User: The target is molybdenum cofactor cytidylyltransferase from Clostridia.

Target sequence: MRVYSIILAAGEGRRAGGCKLTKEIKGKPMLEWVVEKASVSDFSGTILVTGKERELGEMLAERYGVVCVYNEKYKEGMSSSLKKGISMLPPDAEGFAVMLGDMPFIEVDTINMLIDEFCKWPEIVVPIFRGKKGHPPIISVRYVEEIFSASGDKGARDVIKKNDRMVRYIEVNDEGTVLDIDFQSDFKVKKI

Starting binder: MKKKKKKKKRRRKIRREKLKVFFEIAKLFRGSGGPDYLKYYYFGRNLFKAWKKNGPDFKIYSDFNLSDKDLKLLRKLFRKYFKLYKLLK

Reply: Every structure and effect on binding discussed here is predicted, not measured.

User: What comes of changing binder tyrosine 42 to methionine and tyrosine 85 to asparagine?

Reply: Tyr42 hydrogen-bonds to target Glu145, and Tyr85 lies against target Arg2 and Asp92. The calculation strongly disfavors this design against the start, our reference. Both new residues only graze the target, suggesting that lost packing matters.

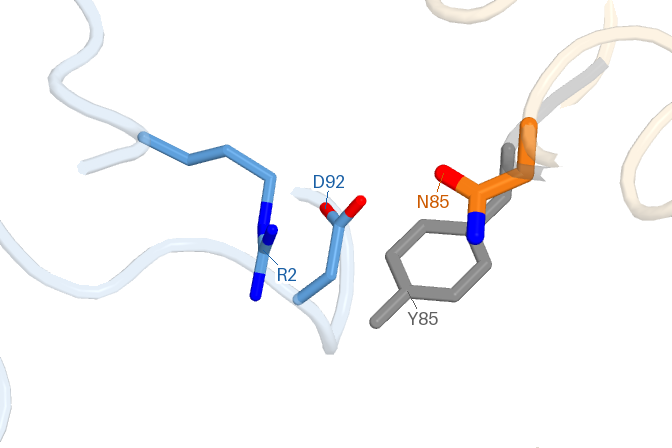
Tyrosine 85 to asparagine near Arg2 and Asp92, with the old side chain gray, the new orange and target residues blue. Here and below, any dashes link polar atoms that lie close in one sampled model; the text follows the consensus of the predictions, so the two can differ.

User: Arginine 16 to serine, leucine 19 to glutamine and phenylalanine 48 to leucine?

Reply: On the target, Arg16 bonds to Ser39's backbone, Leu19 nestles among Gly45, Thr46, Ile47, Val67 and Pro90, and Phe48 meets Pro91 and Asp92. This is strongly disfavored. No reliable pose emerges, perhaps because glutamine suits that largely nonpolar patch poorly.

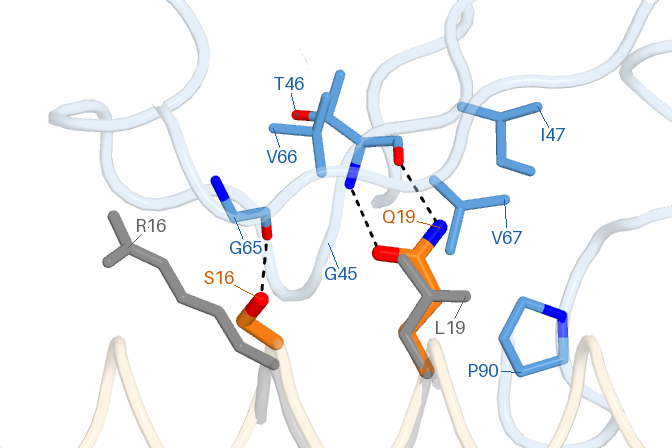
Leucine 19 to glutamine and arginine 16 to serine, near target Ile47 and Gly65.

User: Lysine 8 to glutamate, lysine 18 to glutamate and alanine 26 to glutamine?

Reply: The lysines pair with target Asp42 and Asp92 respectively, and Ala26 touches target Met88. The design is heavily disfavored. Both salt bridges vanish, and although Glu18 pairs with target Arg2, Asp92 probably repels it.

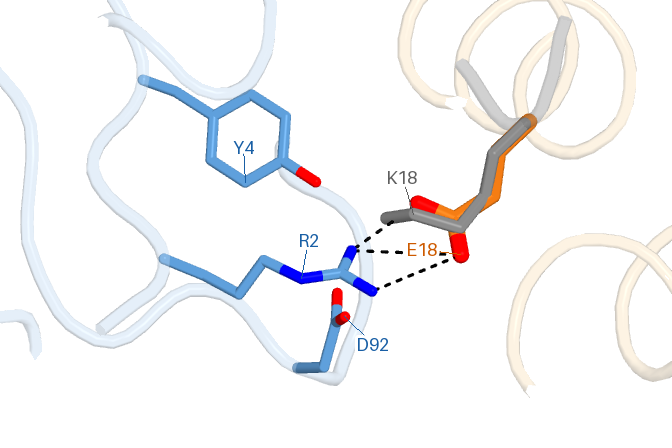
Lysine 18 to glutamate, near target Arg2, Tyr4 and Asp92.

User: Lysine 18 to glutamine and tyrosine 42 to leucine?

Reply: Lys18 bonds to target Tyr4 and Asp92, and Tyr42 to Glu145. The calculation disfavors the pair. Gln18 bonds to target Arg2 instead and Leu42 hardly reaches Glu145, so lost polar contacts may be responsible.

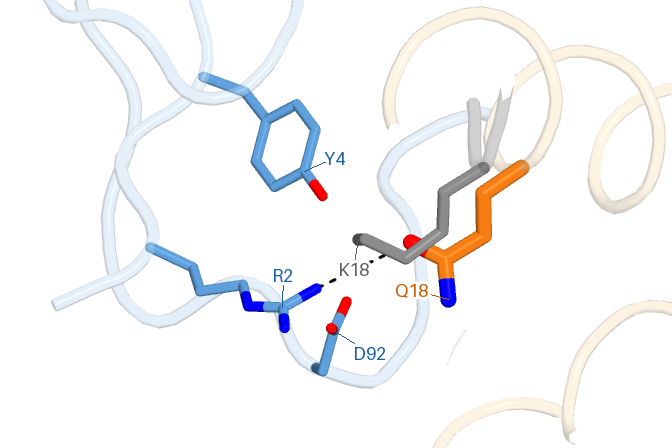
Lysine 18 to glutamine, near target Arg2, Tyr4 and Asp92.

User: Lysine 18 to arginine and tyrosine 37 to arginine?

Reply: Lys18 holds target Tyr4 and Asp92, while Tyr37 rests on target Lys83, Lys84, Ser87 and Phe148. This is strongly disfavored. Arg18 keeps both bonds and Arg37 pairs with target Glu72, but they approach target Arg2 and Lys84 respectively, suggesting repulsion.

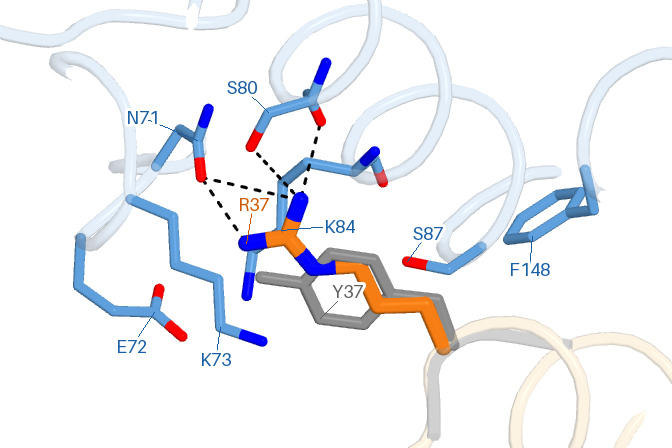
Tyrosine 37 to arginine, near target Glu72 and Lys84.

User: Tyrosine 37 to phenylalanine, tyrosine 42 to arginine and tyrosine 81 to asparagine?

Reply: These tyrosines meet the target around Lys84, Glu145 and Pro90 to Asp92, respectively. The calculation heavily disfavors the design. Its placement is uncertain, so contacts cannot explain why.

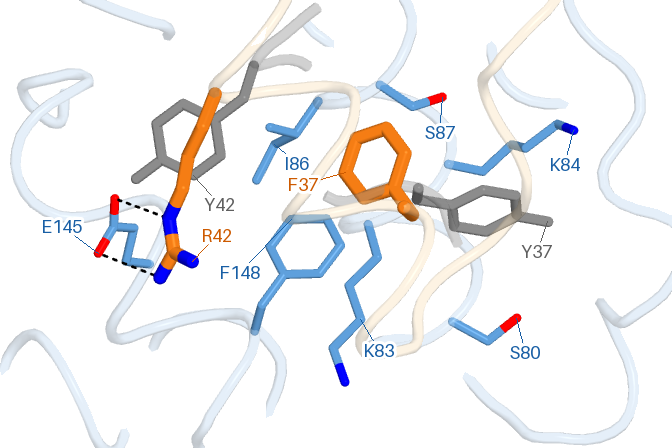
Tyrosine 37 to phenylalanine and tyrosine 42 to arginine, near target Lys84 and Glu145.

User: Phenylalanine 23 to aspartate and phenylalanine 48 to valine?

Reply: Phe23 covers target Val67, Val69 and Met88, and Phe48 covers Pro91 and Asp92. These replacements are strongly disfavored. Asp23 retains only Val67 and Val48 only Pro91. Reduced packing and a charge against nonpolar surface are likely costs.

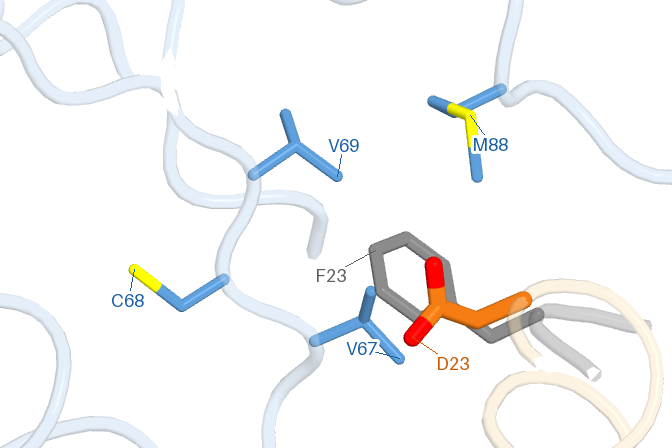
Phenylalanine 23 to aspartate, near target Val67, Val69 and Met88.

User: Lysine 8 to tyrosine, arginine 15 to tyrosine and tyrosine 40 to leucine?

Reply: Lys8 pairs with target Asp42, Arg15 touches target Ser44, and Tyr40 has no lasting partner. This is strongly disfavored. Tyr15 keeps Ser44 and Leu40 reaches target Ser87, but the lost salt bridge may matter more.

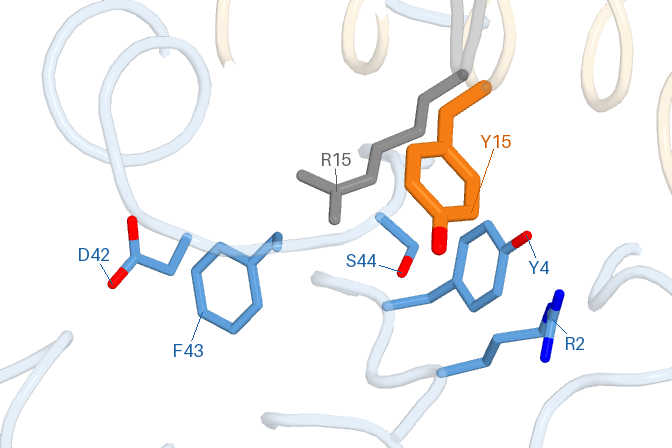
Arginine 15 to tyrosine, near target Asp42 and Ser44.

User: Leucine 19 to isoleucine, phenylalanine 22 to methionine and phenylalanine 23 to lysine?

Reply: Together they cover target Ile47, Val67 and Met88 to Pro91. The calculation strongly disfavors this design. It finds no dependable pose, possibly because the hydrophobic cluster is reshaped and acquires a charge.

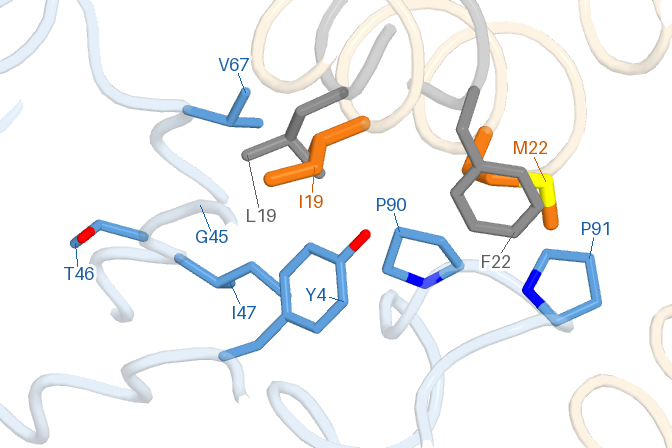
Leucine 19 to isoleucine and phenylalanine 22 to methionine, near target Ile47 and Pro90.

User: Arginine 16 to tyrosine, lysine 18 to arginine and tyrosine 42 to glutamine?

Reply: Their target partners include Ser39, Asp92 and Glu145, respectively. The combination is disfavored. Tyr16 trades the backbone bond for packing along target Gly65 to Val67, and Arg18 approaches target Arg2. Either could hurt.

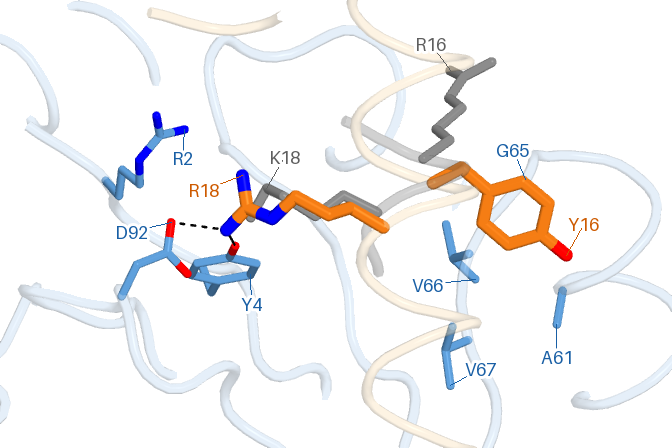
Arginine 16 to tyrosine and lysine 18 to arginine, near target Gly65 and Arg2.

User: Leucine 38 to isoleucine and tyrosine 81 to leucine?

Reply: Leu38 touches target Phe148, while Tyr81 lies on target Pro90 and Pro91 and bonds to Asp92. This is heavily disfavored. Ile38 keeps its contact but Leu81 disengages, making the missing ring the likelier cause.

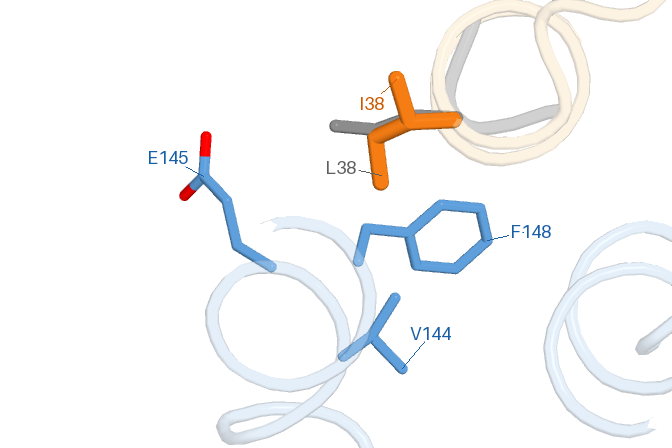
Leucine 38 to isoleucine, near target Phe148.

User: Phenylalanine 22 to tyrosine and tyrosine 37 to aspartate?

Reply: Phe22 spans target Met88 to Pro91, and Tyr37 meets target Lys83, Lys84, Ser87 and Phe148. The calculation favors this design, which becomes the reference. Tyr22 keeps both prolines, and Asp37 keeps Ser87 and Phe148. An acid may suit the nearby target lysines, though neither replacement is tested alone.

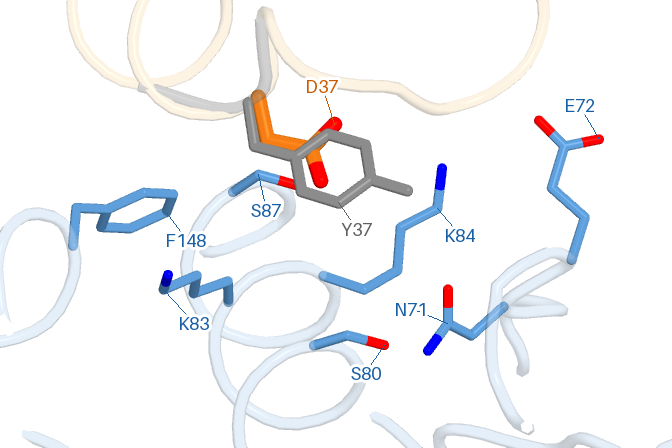
Tyrosine 37 to aspartate, near target Lys83, Lys84 and Ser87.

User: Lysine 20 to valine and tyrosine 81 to phenylalanine?

Reply: Lys20 grazes target Val67, and Tyr81 contacts target Pro90 to Asp92. The calculation is essentially indifferent, so the reference stays. Phe81 loses the Asp92 hydrogen bond but still covers the prolines, suggesting that the ring matters more than the hydroxyl.

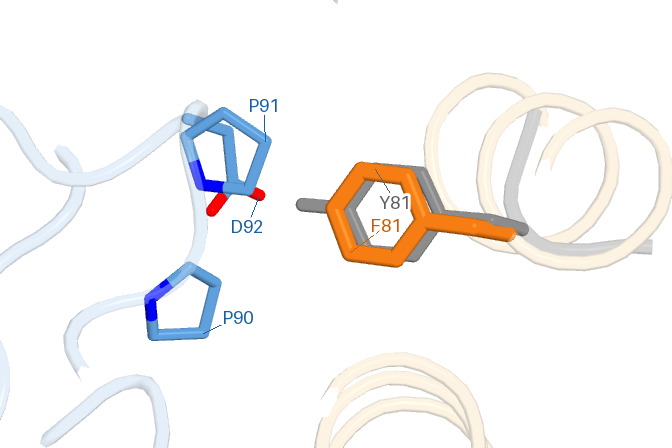
Tyrosine 81 to phenylalanine, near target Pro90, Pro91 and Asp92.

User: Lysine 20 to arginine, proline 35 to aspartate and tyrosine 42 to asparagine?

Reply: Lys20 and loop residue Pro35 brush target Val67 and Lys73 respectively, and Tyr42 bonds to Glu145. The design is favored, and all three replacements enter the reference. Asp35 forms salt bridges with target Lys73 and Lys84, plausibly outweighing repulsion from nearby Glu72. Arg20 and Asn42 scarcely reach the target, so the Glu145 bond appears dispensable here.

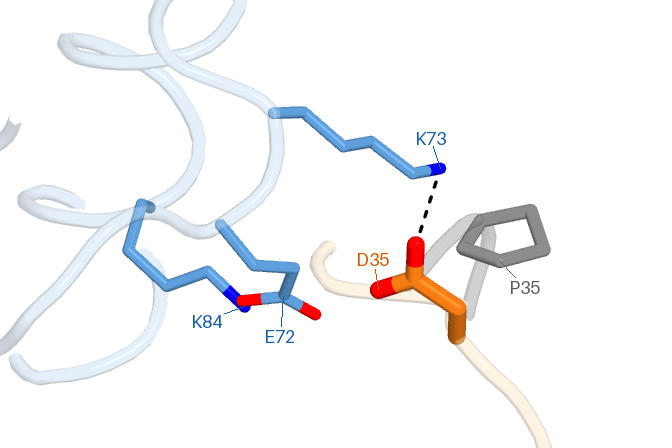
Proline 35 to aspartate, near target Glu72, Lys73 and Lys84.

User: Lysine 27 to phenylalanine and arginine 45 to histidine?

Reply: Lys27 has no stable partner, while Arg45 bonds to the target backbone at Pro91 and Ala93. The calculation disfavors this. Phe27 stays unengaged, and His45 touches Pro91 without either bond, probably for lack of reach.

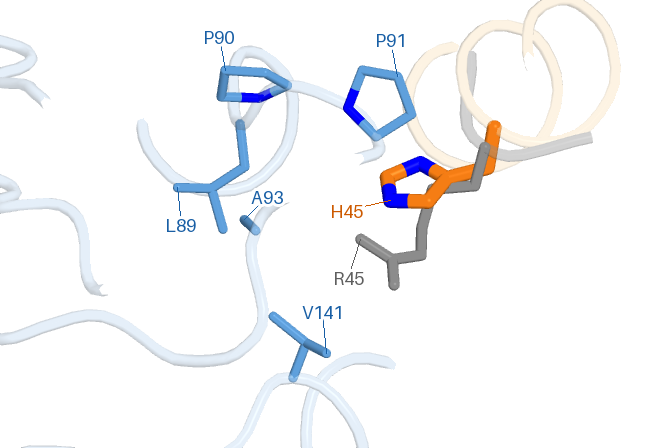
Arginine 45 to histidine, near target Pro91 and Ala93.

User: Leucine 19 to phenylalanine and aspartate 57 to threonine?

Reply: Leu19 occupies the target's Ile47 patch, and Asp57 makes no lasting contact. The pair is disfavored. Phe19 adds target Tyr4, but contacts elsewhere disappear, including binder Asp35's bridge to Lys84. The larger ring may shift the binder.

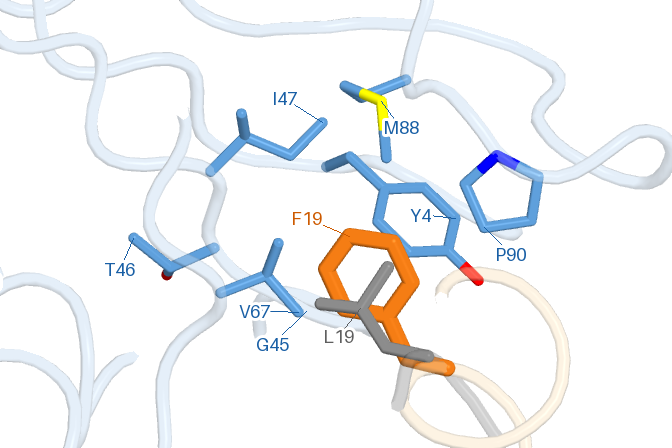
Leucine 19 to phenylalanine, near target Tyr4, Ile47 and Val67.

User: Leucine 19 to lysine, tyrosine 22 to glutamine and arginine 45 to leucine?

Reply: Leu19 fills that same patch, while Tyr22 and Arg45 grip the target loop around Pro91. This is strongly disfavored. No trustworthy pose results, plausibly because hydrophobic packing and backbone bonding suffer together.

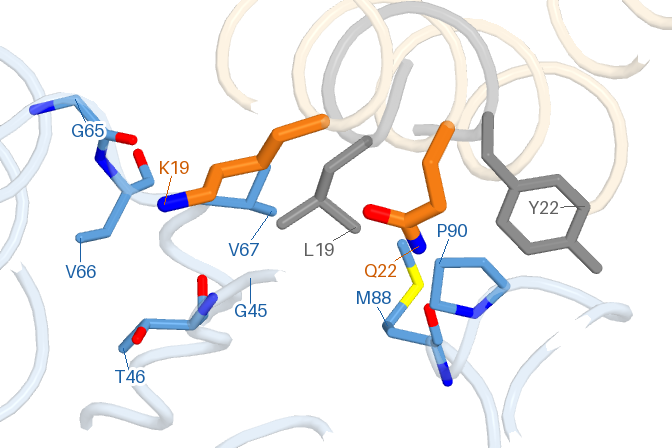
Leucine 19 to lysine and tyrosine 22 to glutamine, overlaid on the reference pose near target Val67 and Pro90.

User: Arginine 16 to lysine and leucine 19 to phenylalanine?

Reply: Arg16 contacts target Ser39 and Gly65, and Leu19 the Ile47 patch. The calculation disfavors the design. Lys16 disengages, while Phe19 again adds target Tyr4. Either the lost backbone bond or the extra bulk could be responsible.

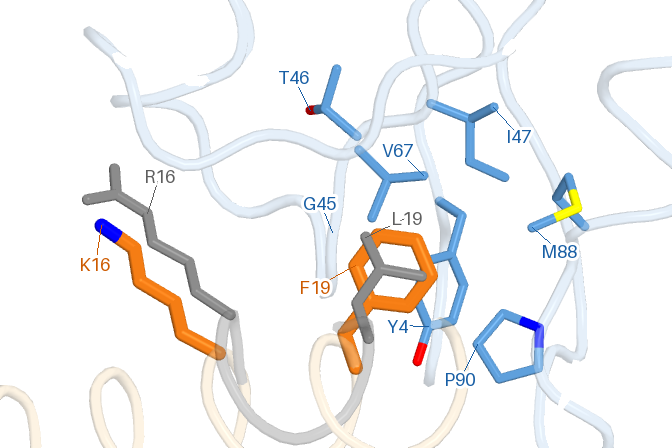
Leucine 19 to phenylalanine and arginine 16 to lysine, near target Tyr4 and Val67.

User: Which design is best overall, and what does this target want?

Reply: The calculation's favorite differs from the start by Arg20, Tyr22, Asp35, Asp37 and Asn42, and its interface is confidently predicted.

Final binder: MKKKKKKKKRRRKIRREKLRVYFEIAKLFRGSGGDDDLKYYNFGRNLFKAWKKNGPDFKIYSDFNLSDKDLKLLRKLFRKYFKLYKLLK

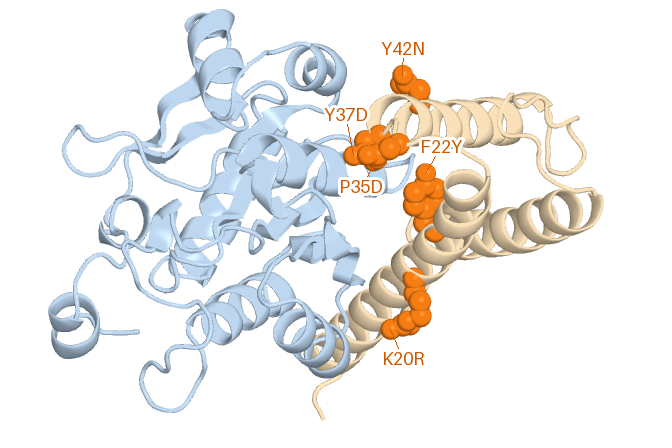
The final complex, with the target pale blue, the binder pale orange and changed side chains as orange spheres.

The predictions favor a hydrophobic center on the binder's first helix: leucine at 19 against target Ile47 and Val67, and rings at 22 and 23 over target Met88 to Pro91. They also favor surrounding the target's Pro90 to Ala93 loop with binder aromatics at 48, 81 and 85, lysine at 18 for Asp92, and arginine at 45 for the backbone. Binder Arg16 supplies another backbone bond, while Leu38 and Tyr41 pack against target Phe148 and Ile86 respectively.

Near target Lys73 and Lys84, the favored designs carry acids at binder positions 35 and 37. The predictions discourage charge or extra bulk at 19, charge at 23, positive charge at 37, and removing the ring at 81. Because every design combines replacements, each positional preference remains an inference.